Fitting a nanobody to a bacterial four helix bundle

The surface this nanobody covered was mostly the sides of helices, where leucines, valines and phenylalanines lay among polar and charged residues, with short loops at the edges. The target was a bacterial four helix bundle protein, possibly one domain of a longer chain. All structures and binding outcomes here were predicted in silico, not measured.

Target: MLSSFKDLVVWQKSMDLAVQIYSLCKKLPIDEQFGISTQMKRSVVSISSNIAEGFKRGGPKEFRQFLIIAQGSAAELESQILLCQRIFQIEI

Starting nanobody: EVQLQASGGGLVQAGGSLRLSCAASGSTFDLIVTAWYRQSPGKERELVAKSGLGDTKYADSVKGRFTISNDAAKNTVDLQMNSLKPEDTAVYYCNALVLIVGRIGFRLENVWGQGTQVTVSS

Folding the sequences together gives this model.
Amino acid sequence: MLSSFKDLVVWQKSMDLAVQIYSLCKKLPIDEQFGISTQMKRSVVSISSNIAEGFKRGGPKEFRQFLIIAQGSAAELESQILLCQRIFQIEI
Amino acid sequence: EVQLQASGGGLVQAGGSLRLSCAASGSTFDLIVTAWYRQSPGKERELVAKSGLGDTKYADSVKGRFTISNDAAKNTVDLQMNSLKPEDTAVYYCNALVLIVGRIGFRLENVWGQGTQVTVSS
């Protein structure tokens, strides 16, 4: 039985992804600190935050609602990563 | 993708016991809600037991006799069936709400296993 959101593989992976995104953002030109870097950090933090909040509320319906929000943030981040690869030729 | 494989069915005398097992395999995933259903000939599939997100529910007809449990390390969901009755005869199906994890994204999917026959004789 899962007793904490920390036990969820999805949460663990989202935290790893966040570390990777922050590392990627350090390699971007400084003029992107208030552009795509800020947007990617916001998107990736939203993924893990919504997974944790949905699990904490403790119902299947509530968990699904927060997962929908997290899925949206994941799609947004994927688009932003693809853009970074095309503009800056960064391997992710 | 995630697949569920049910096993452990068979023929047993009334009053006996069986343990059904459902193994999940495939991509990286979390099992969020797990359940066992059953279907007798000519009847609709009915919920037997359901567990997840801090809640466990049983059909009234099986309370006190059946126990659902999971093993996160093995990715299995078991149904221990004690004090079996002829009316428990059915095909049993495992079901899970699975969170499938990709590189960046994830999705929620309802997955069914193949049925396993349980027959309880008088």
């Amino acid at each position: 039985m899962l007793s904490s959101f920390k036990d969820l593989v999805v949460w663990q992976k989202s935290m790893d992804l966040a570390v990777q995104i922050y590392s990627l953002c350090k390699k971007l030109p400084i003029d992107e600190q208030f552009g795509i870097s800020t947007q990617m950090k916001r998107s990736v933090v939203s993924i893990s935050s919504n997974i944790a909040e949905g699990f904490k509320r403790g119902g299947p319906k509530e968990f699904r609602q927060f997962l929908i929000i997290a899925q949206g943030s994941a799609a947004e981040l994927e688009s932003q990563i693809l853009l970074c690869q095309r503009i800056f030729q960064i391997e992710i | 993708e995630v697949q569920l494989q049910a096993s452990g069915g068979g023929l047993v005398q009334a009053g006996g016991s069986l343990r059904l097992s459902c193994a999940a395999s495939g991509s990286t995933f979390d099992l969020i809600v797990t359940a066992w259903y059953r279907q007798s000939p000519g009847k609709e599939r009915e919920l037997v037991a359901k567990s997840g997100l801090g809640d466990t529910k049983y059909a009234d007809s099986v309370k006190g006799r059946f126990t659902i449990s999971n093993d996160a390390a093995k990715n299995t969901v078991d149904l221990q069936m004690n004090s079996l009755k002829p009316e428990d005869t059915a095909v049993y199906y495992c079901n899970a709400l699975v969170l499938i994890v990709g590189r960046i994204g994830f999705r929620l999917e309802n997955v069914w296993g193949q049925g396993t026959q349980v027959t309880v004789s008088s």

Residues are numbered sequentially, not by an antibody scheme. Each trial mutated the reference, meaning the best nanobody so far.

The first trial, I104K, replaced a CDR3 isoleucine that rested against the target's L17, A74 and E78. The resulting binder was predicted to grip less firmly than the reference. No reliable pose emerged. Lysine might have paired with E78, but its charge probably suited the surrounding hydrocarbon poorly.

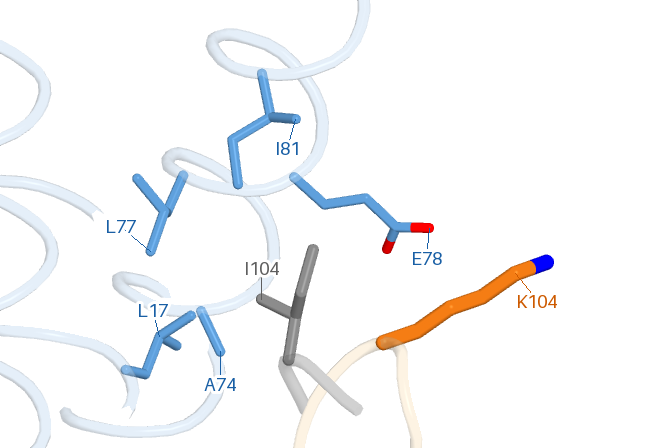
I104K laid onto the earlier pose near target L17, A74 and E78, with the old side chain gray, the new one orange and target residues blue. Dashes in these pictures mark polar contacts in a single prediction; a bond that most other predictions lack is treated as absent in the text.

In CDR1, D30S shortened an aspartate that touched target L8 and V9 and hydrogen bonded to the backbone of V9 and V10. The computed result was much weaker binding, with no settled pose. Backbone amides welcome a carboxylate, and serine likely lacked the reach and charge to stand in.

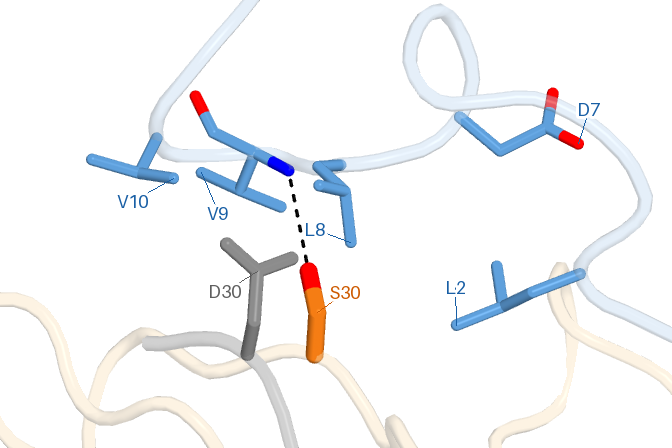
D30S beside target L8, V9 and V10.

R107P changed a CDR3 arginine that only grazed target Q71. It hurt predicted binding badly and left the pose uncertain. So slight a contact does not explain the loss, but proline may have distorted the backbone of the neighboring F106, which hydrogen bonded to Q71.

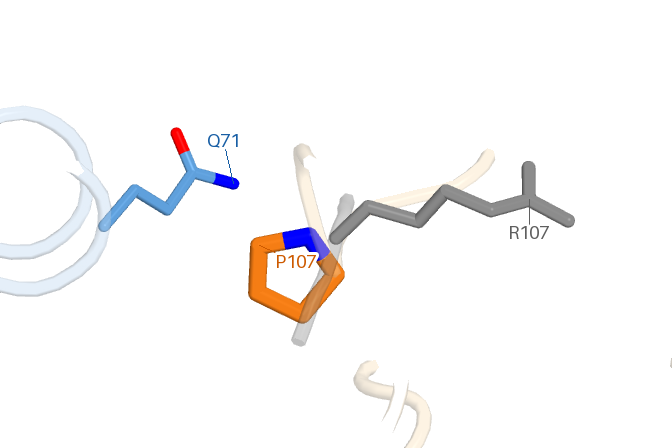
R107P laid onto the earlier pose near target Q71.

L97V+I104V trimmed two CDR3 residues, one brushing target R64 and the other lying on L17, A74 and E78. This binder was expected to hold less firmly, and it could not be placed with confidence. Valine may have left gaps at either site.

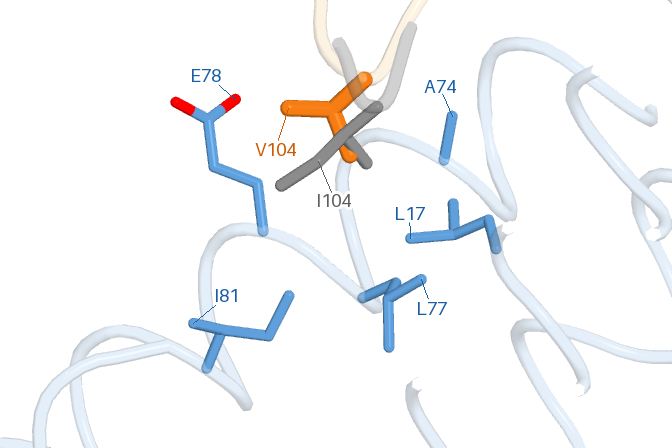
I104V near target L17, A74 and E78.

D30H+V101I swapped the backbone-binding aspartate and enlarged a CDR3 valine that touched target V10 and K13. Modelled binding was far weaker, without a dependable pose. Given the serine result, losing the aspartate was the likelier cause, though the pair was not separated.

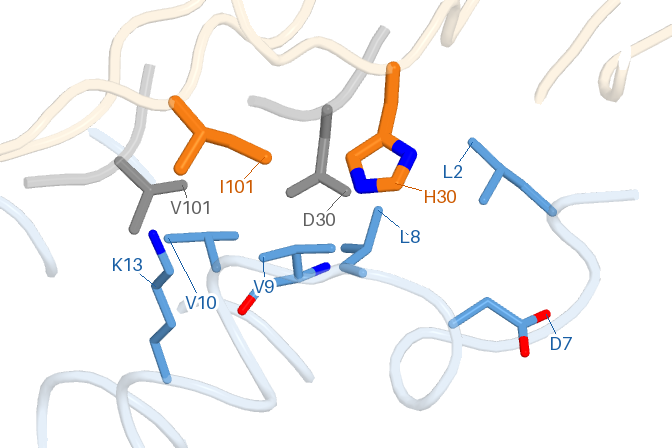
D30H+V101I near target V9, V10 and K13.

L31M altered a CDR1 leucine at the fringe of target L2. The change was roughly neutral for predicted binding, and the reference stayed. Methionine made the same faint contact, while a hydrogen bond from framework N70 to the backbone of target M1 disappeared at little apparent cost.

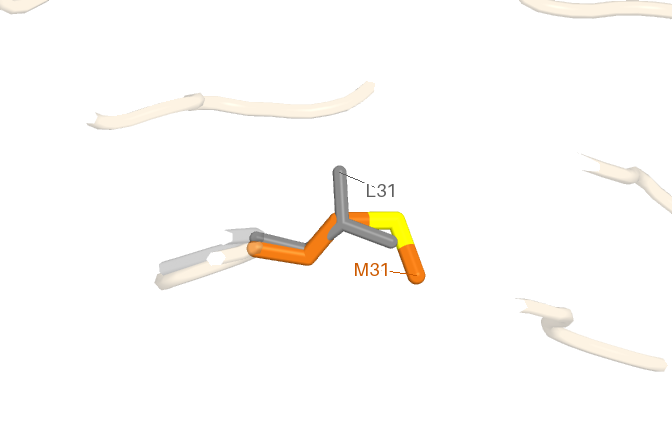
L31M, with no target residue close enough to draw.

V33E put a charge on a CDR1 position that had no consistent contact with the target. The binder was predicted to grip more firmly and became the reference. The glutamate lay against target P60, and the N70 bond again vanished. The longer side chain probably helped by reaching surface that valine could not.

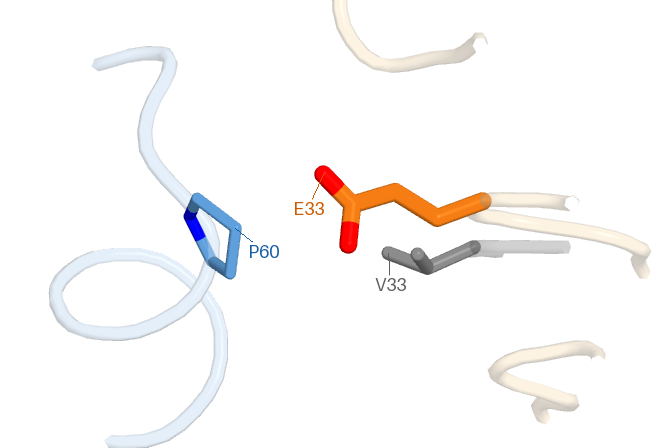
V33E beside target P60.

L108Q made a CDR3 position polar where leucine had leaned on target R64 and L67. Computed binding was much tighter, so the mutation joined V33E in the reference. Glutamine kept the L67 contact and hydrogen bonded to Q71. Meanwhile, binder E33 formed a salt bridge with R64, and binder I104 reached L77. Replacing leucine may have freed the arginine to pair with the glutamate.

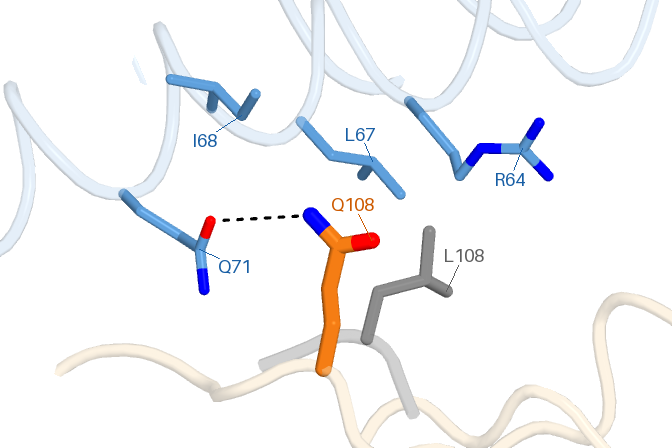
L108Q among target R64, L67 and Q71.

F29I+L99Y changed a CDR1 phenylalanine that skimmed target V9 and a CDR3 leucine seated on V10 and L67. The pair hurt predicted binding. I29 still skimmed V9, but Y99 traded V10 for F63, while binder L53 lost P60 and binder F106 lost I51. The bulky tyrosine may have nudged its neighbors, although F29I could also have contributed.

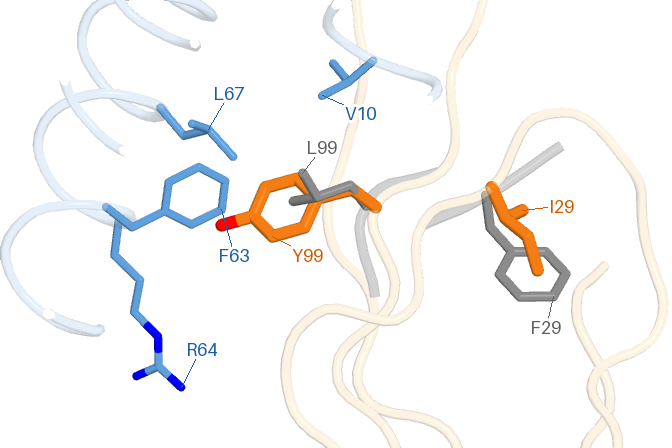
L99Y+F29I, with target V10, F63, R64 and L67.

L53V+F106L shrank a CDR2 leucine on target F55, P60 and F63, along with the CDR3 phenylalanine that spanned V10, I51, L67, A70 and Q71. The modelled grip was far looser. V53 exchanged P60 for G58. L106 kept V10 and the backbone bond to Q71 but gave up I51, L67 and A70, and binder V101 slipped off V9. A new bond from binder Q108 to the R64 backbone did not compensate. Losing the broad ring seemed the main cause, but was not tested alone.

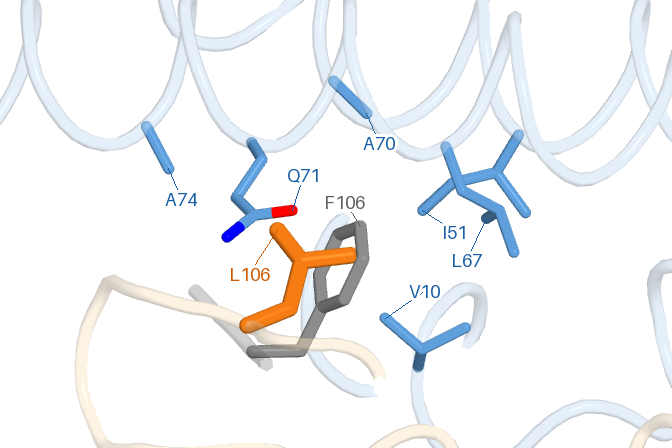
F106L near target V10, I51, L67, A70 and Q71.

I104R replaced the isoleucine that by then touched target L77, E78 and I81. The prediction was much weaker binding. Arginine formed a salt bridge with E78 and bonded to the I92 backbone, yet it lost L77, while binder R103 lost its own I92 bond and binder F106 left I51. As with lysine, a charge seemed a poor substitute for snug nonpolar packing.

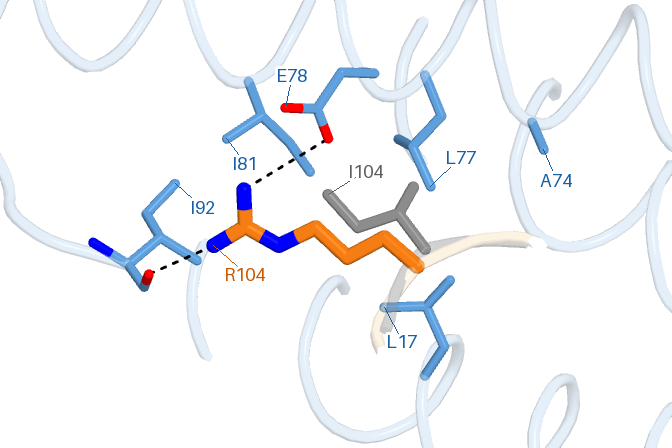
I104R near target L77, E78, I81 and I92.

L53F enlarged the CDR2 leucine on target F55, P60 and F63. It made little difference to predicted binding and was not kept. The ring touched G59, P60 and F63 but left F55, and the salt bridge from binder E33 to R64 dropped out. Gains and losses may have cancelled.

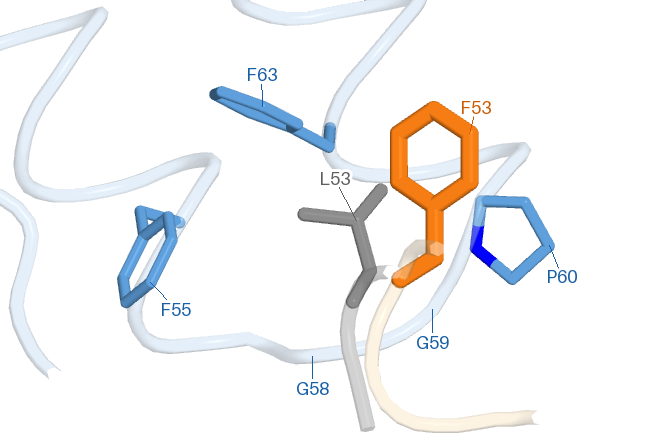
L53F near target F55, G59, P60 and F63.

D30E lengthened the aspartate that bonded to the backbone of target V9 and V10. The binder was expected to grip far less firmly. Glutamate retained those bonds, but binder T28 and V101 both lost contact with V9. The extra carbon likely pushed the surfaces apart, suggesting that length mattered as well as charge.

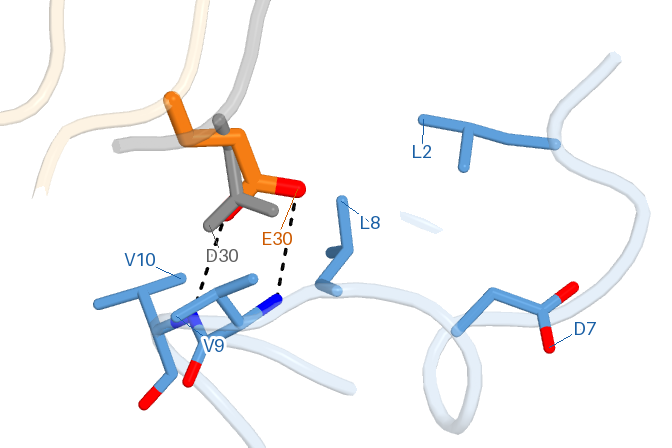
D30E beside target L8, V9 and V10.

D30F+I104H placed rings at that same aspartate and at the isoleucine on target L77, E78 and I81. Computed binding was far weaker, and no convincing pose was found. Phenylalanine's side chain cannot accept those backbone hydrogen bonds, and histidine is more polar than isoleucine, so either could have been responsible.

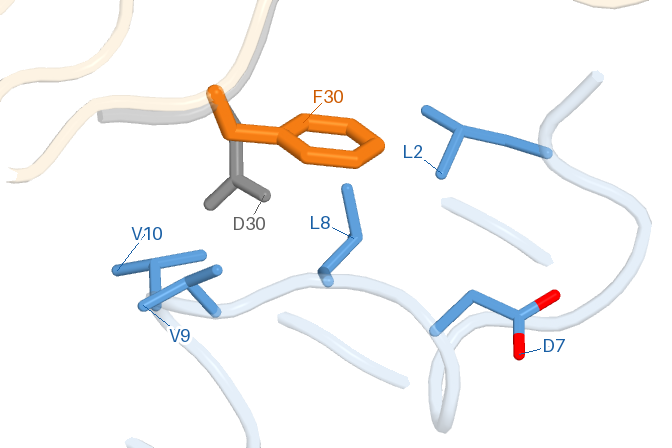
D30F laid onto the earlier pose near target L8, V9 and V10.

R103D reversed the charge of a CDR3 arginine that hydrogen bonded to the backbone of target I92. The change was about neutral in the prediction, leaving the reference in place. Aspartate lost the bond and merely brushed L17, so this link to the end of the target chain probably counted for little.

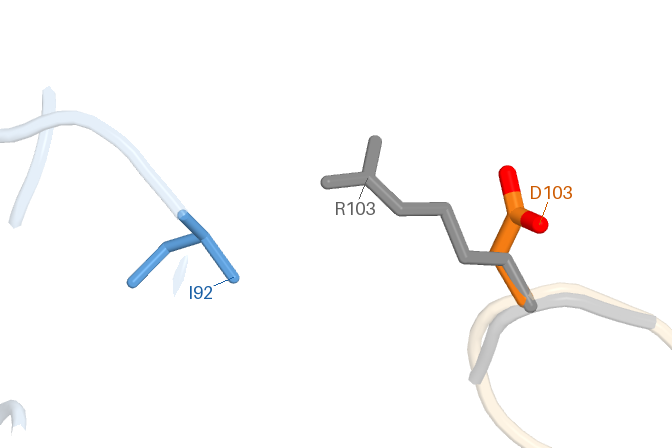
R103D near target I92.

L53N+V101I changed the leucine on target F55, P60 and F63 and the valine on V9, V10 and K13. This binder was predicted to hold more firmly and became the reference. N53 traded nonpolar packing for a hydrogen bond to the G58 backbone, while I101 kept valine's partners. Elsewhere, binder T28 lost V9, R103 lost I92 and F106 lost I51. Asparagine may have suited the loop's exposed backbone, or isoleucine may have filled its site better; the trial could not say which.

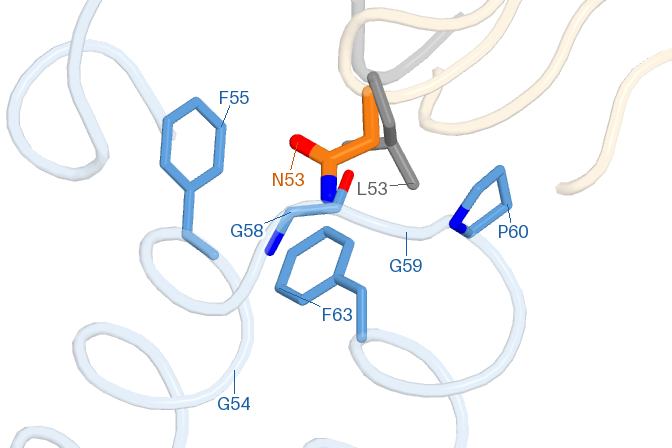
L53N near target F55, G58, P60 and F63.

The best design overall carried V33E+L53N+V101I+L108Q. Its modelled interface was confident, and its predicted binding was far better than the starting nanobody's.

Final nanobody: EVQLQASGGGLVQAGGSLRLSCAASGSTFDLIETAWYRQSPGKERELVAKSGNGDTKYADSVKGRFTISNDAAKNTVDLQMNSLKPEDTAVYYCNALVLIIGRIGFRQENVWGQGTQVTVSS

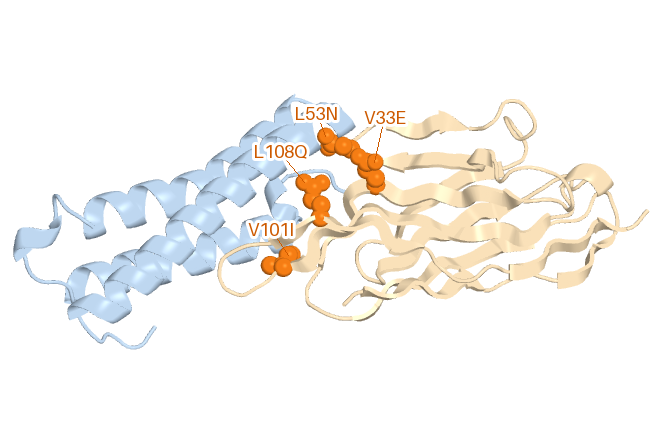
The final complex, with the target pale blue, the binder pale orange and the mutated side chains as orange spheres.

For this target, the predictions favored a nonpolar CDR3 face: isoleucine at binder position 104 against target L17, L77 and I81, and, on evidence from paired mutations, phenylalanine at 106, leucine at 99 and isoleucine at 101 around target V10. They also favored polar side chains of the proper reach, namely aspartate at 30 for the V9 and V10 backbone, glutamate at 33 for R64, glutamine at 108 for Q71 and possibly asparagine at 53 for G58. Binder positions 31 and 103 tolerated the substitutions tried. The changes to avoid were replacing D30, even with glutamate, putting a positive charge at 104 or proline at 107, and probably shrinking F106.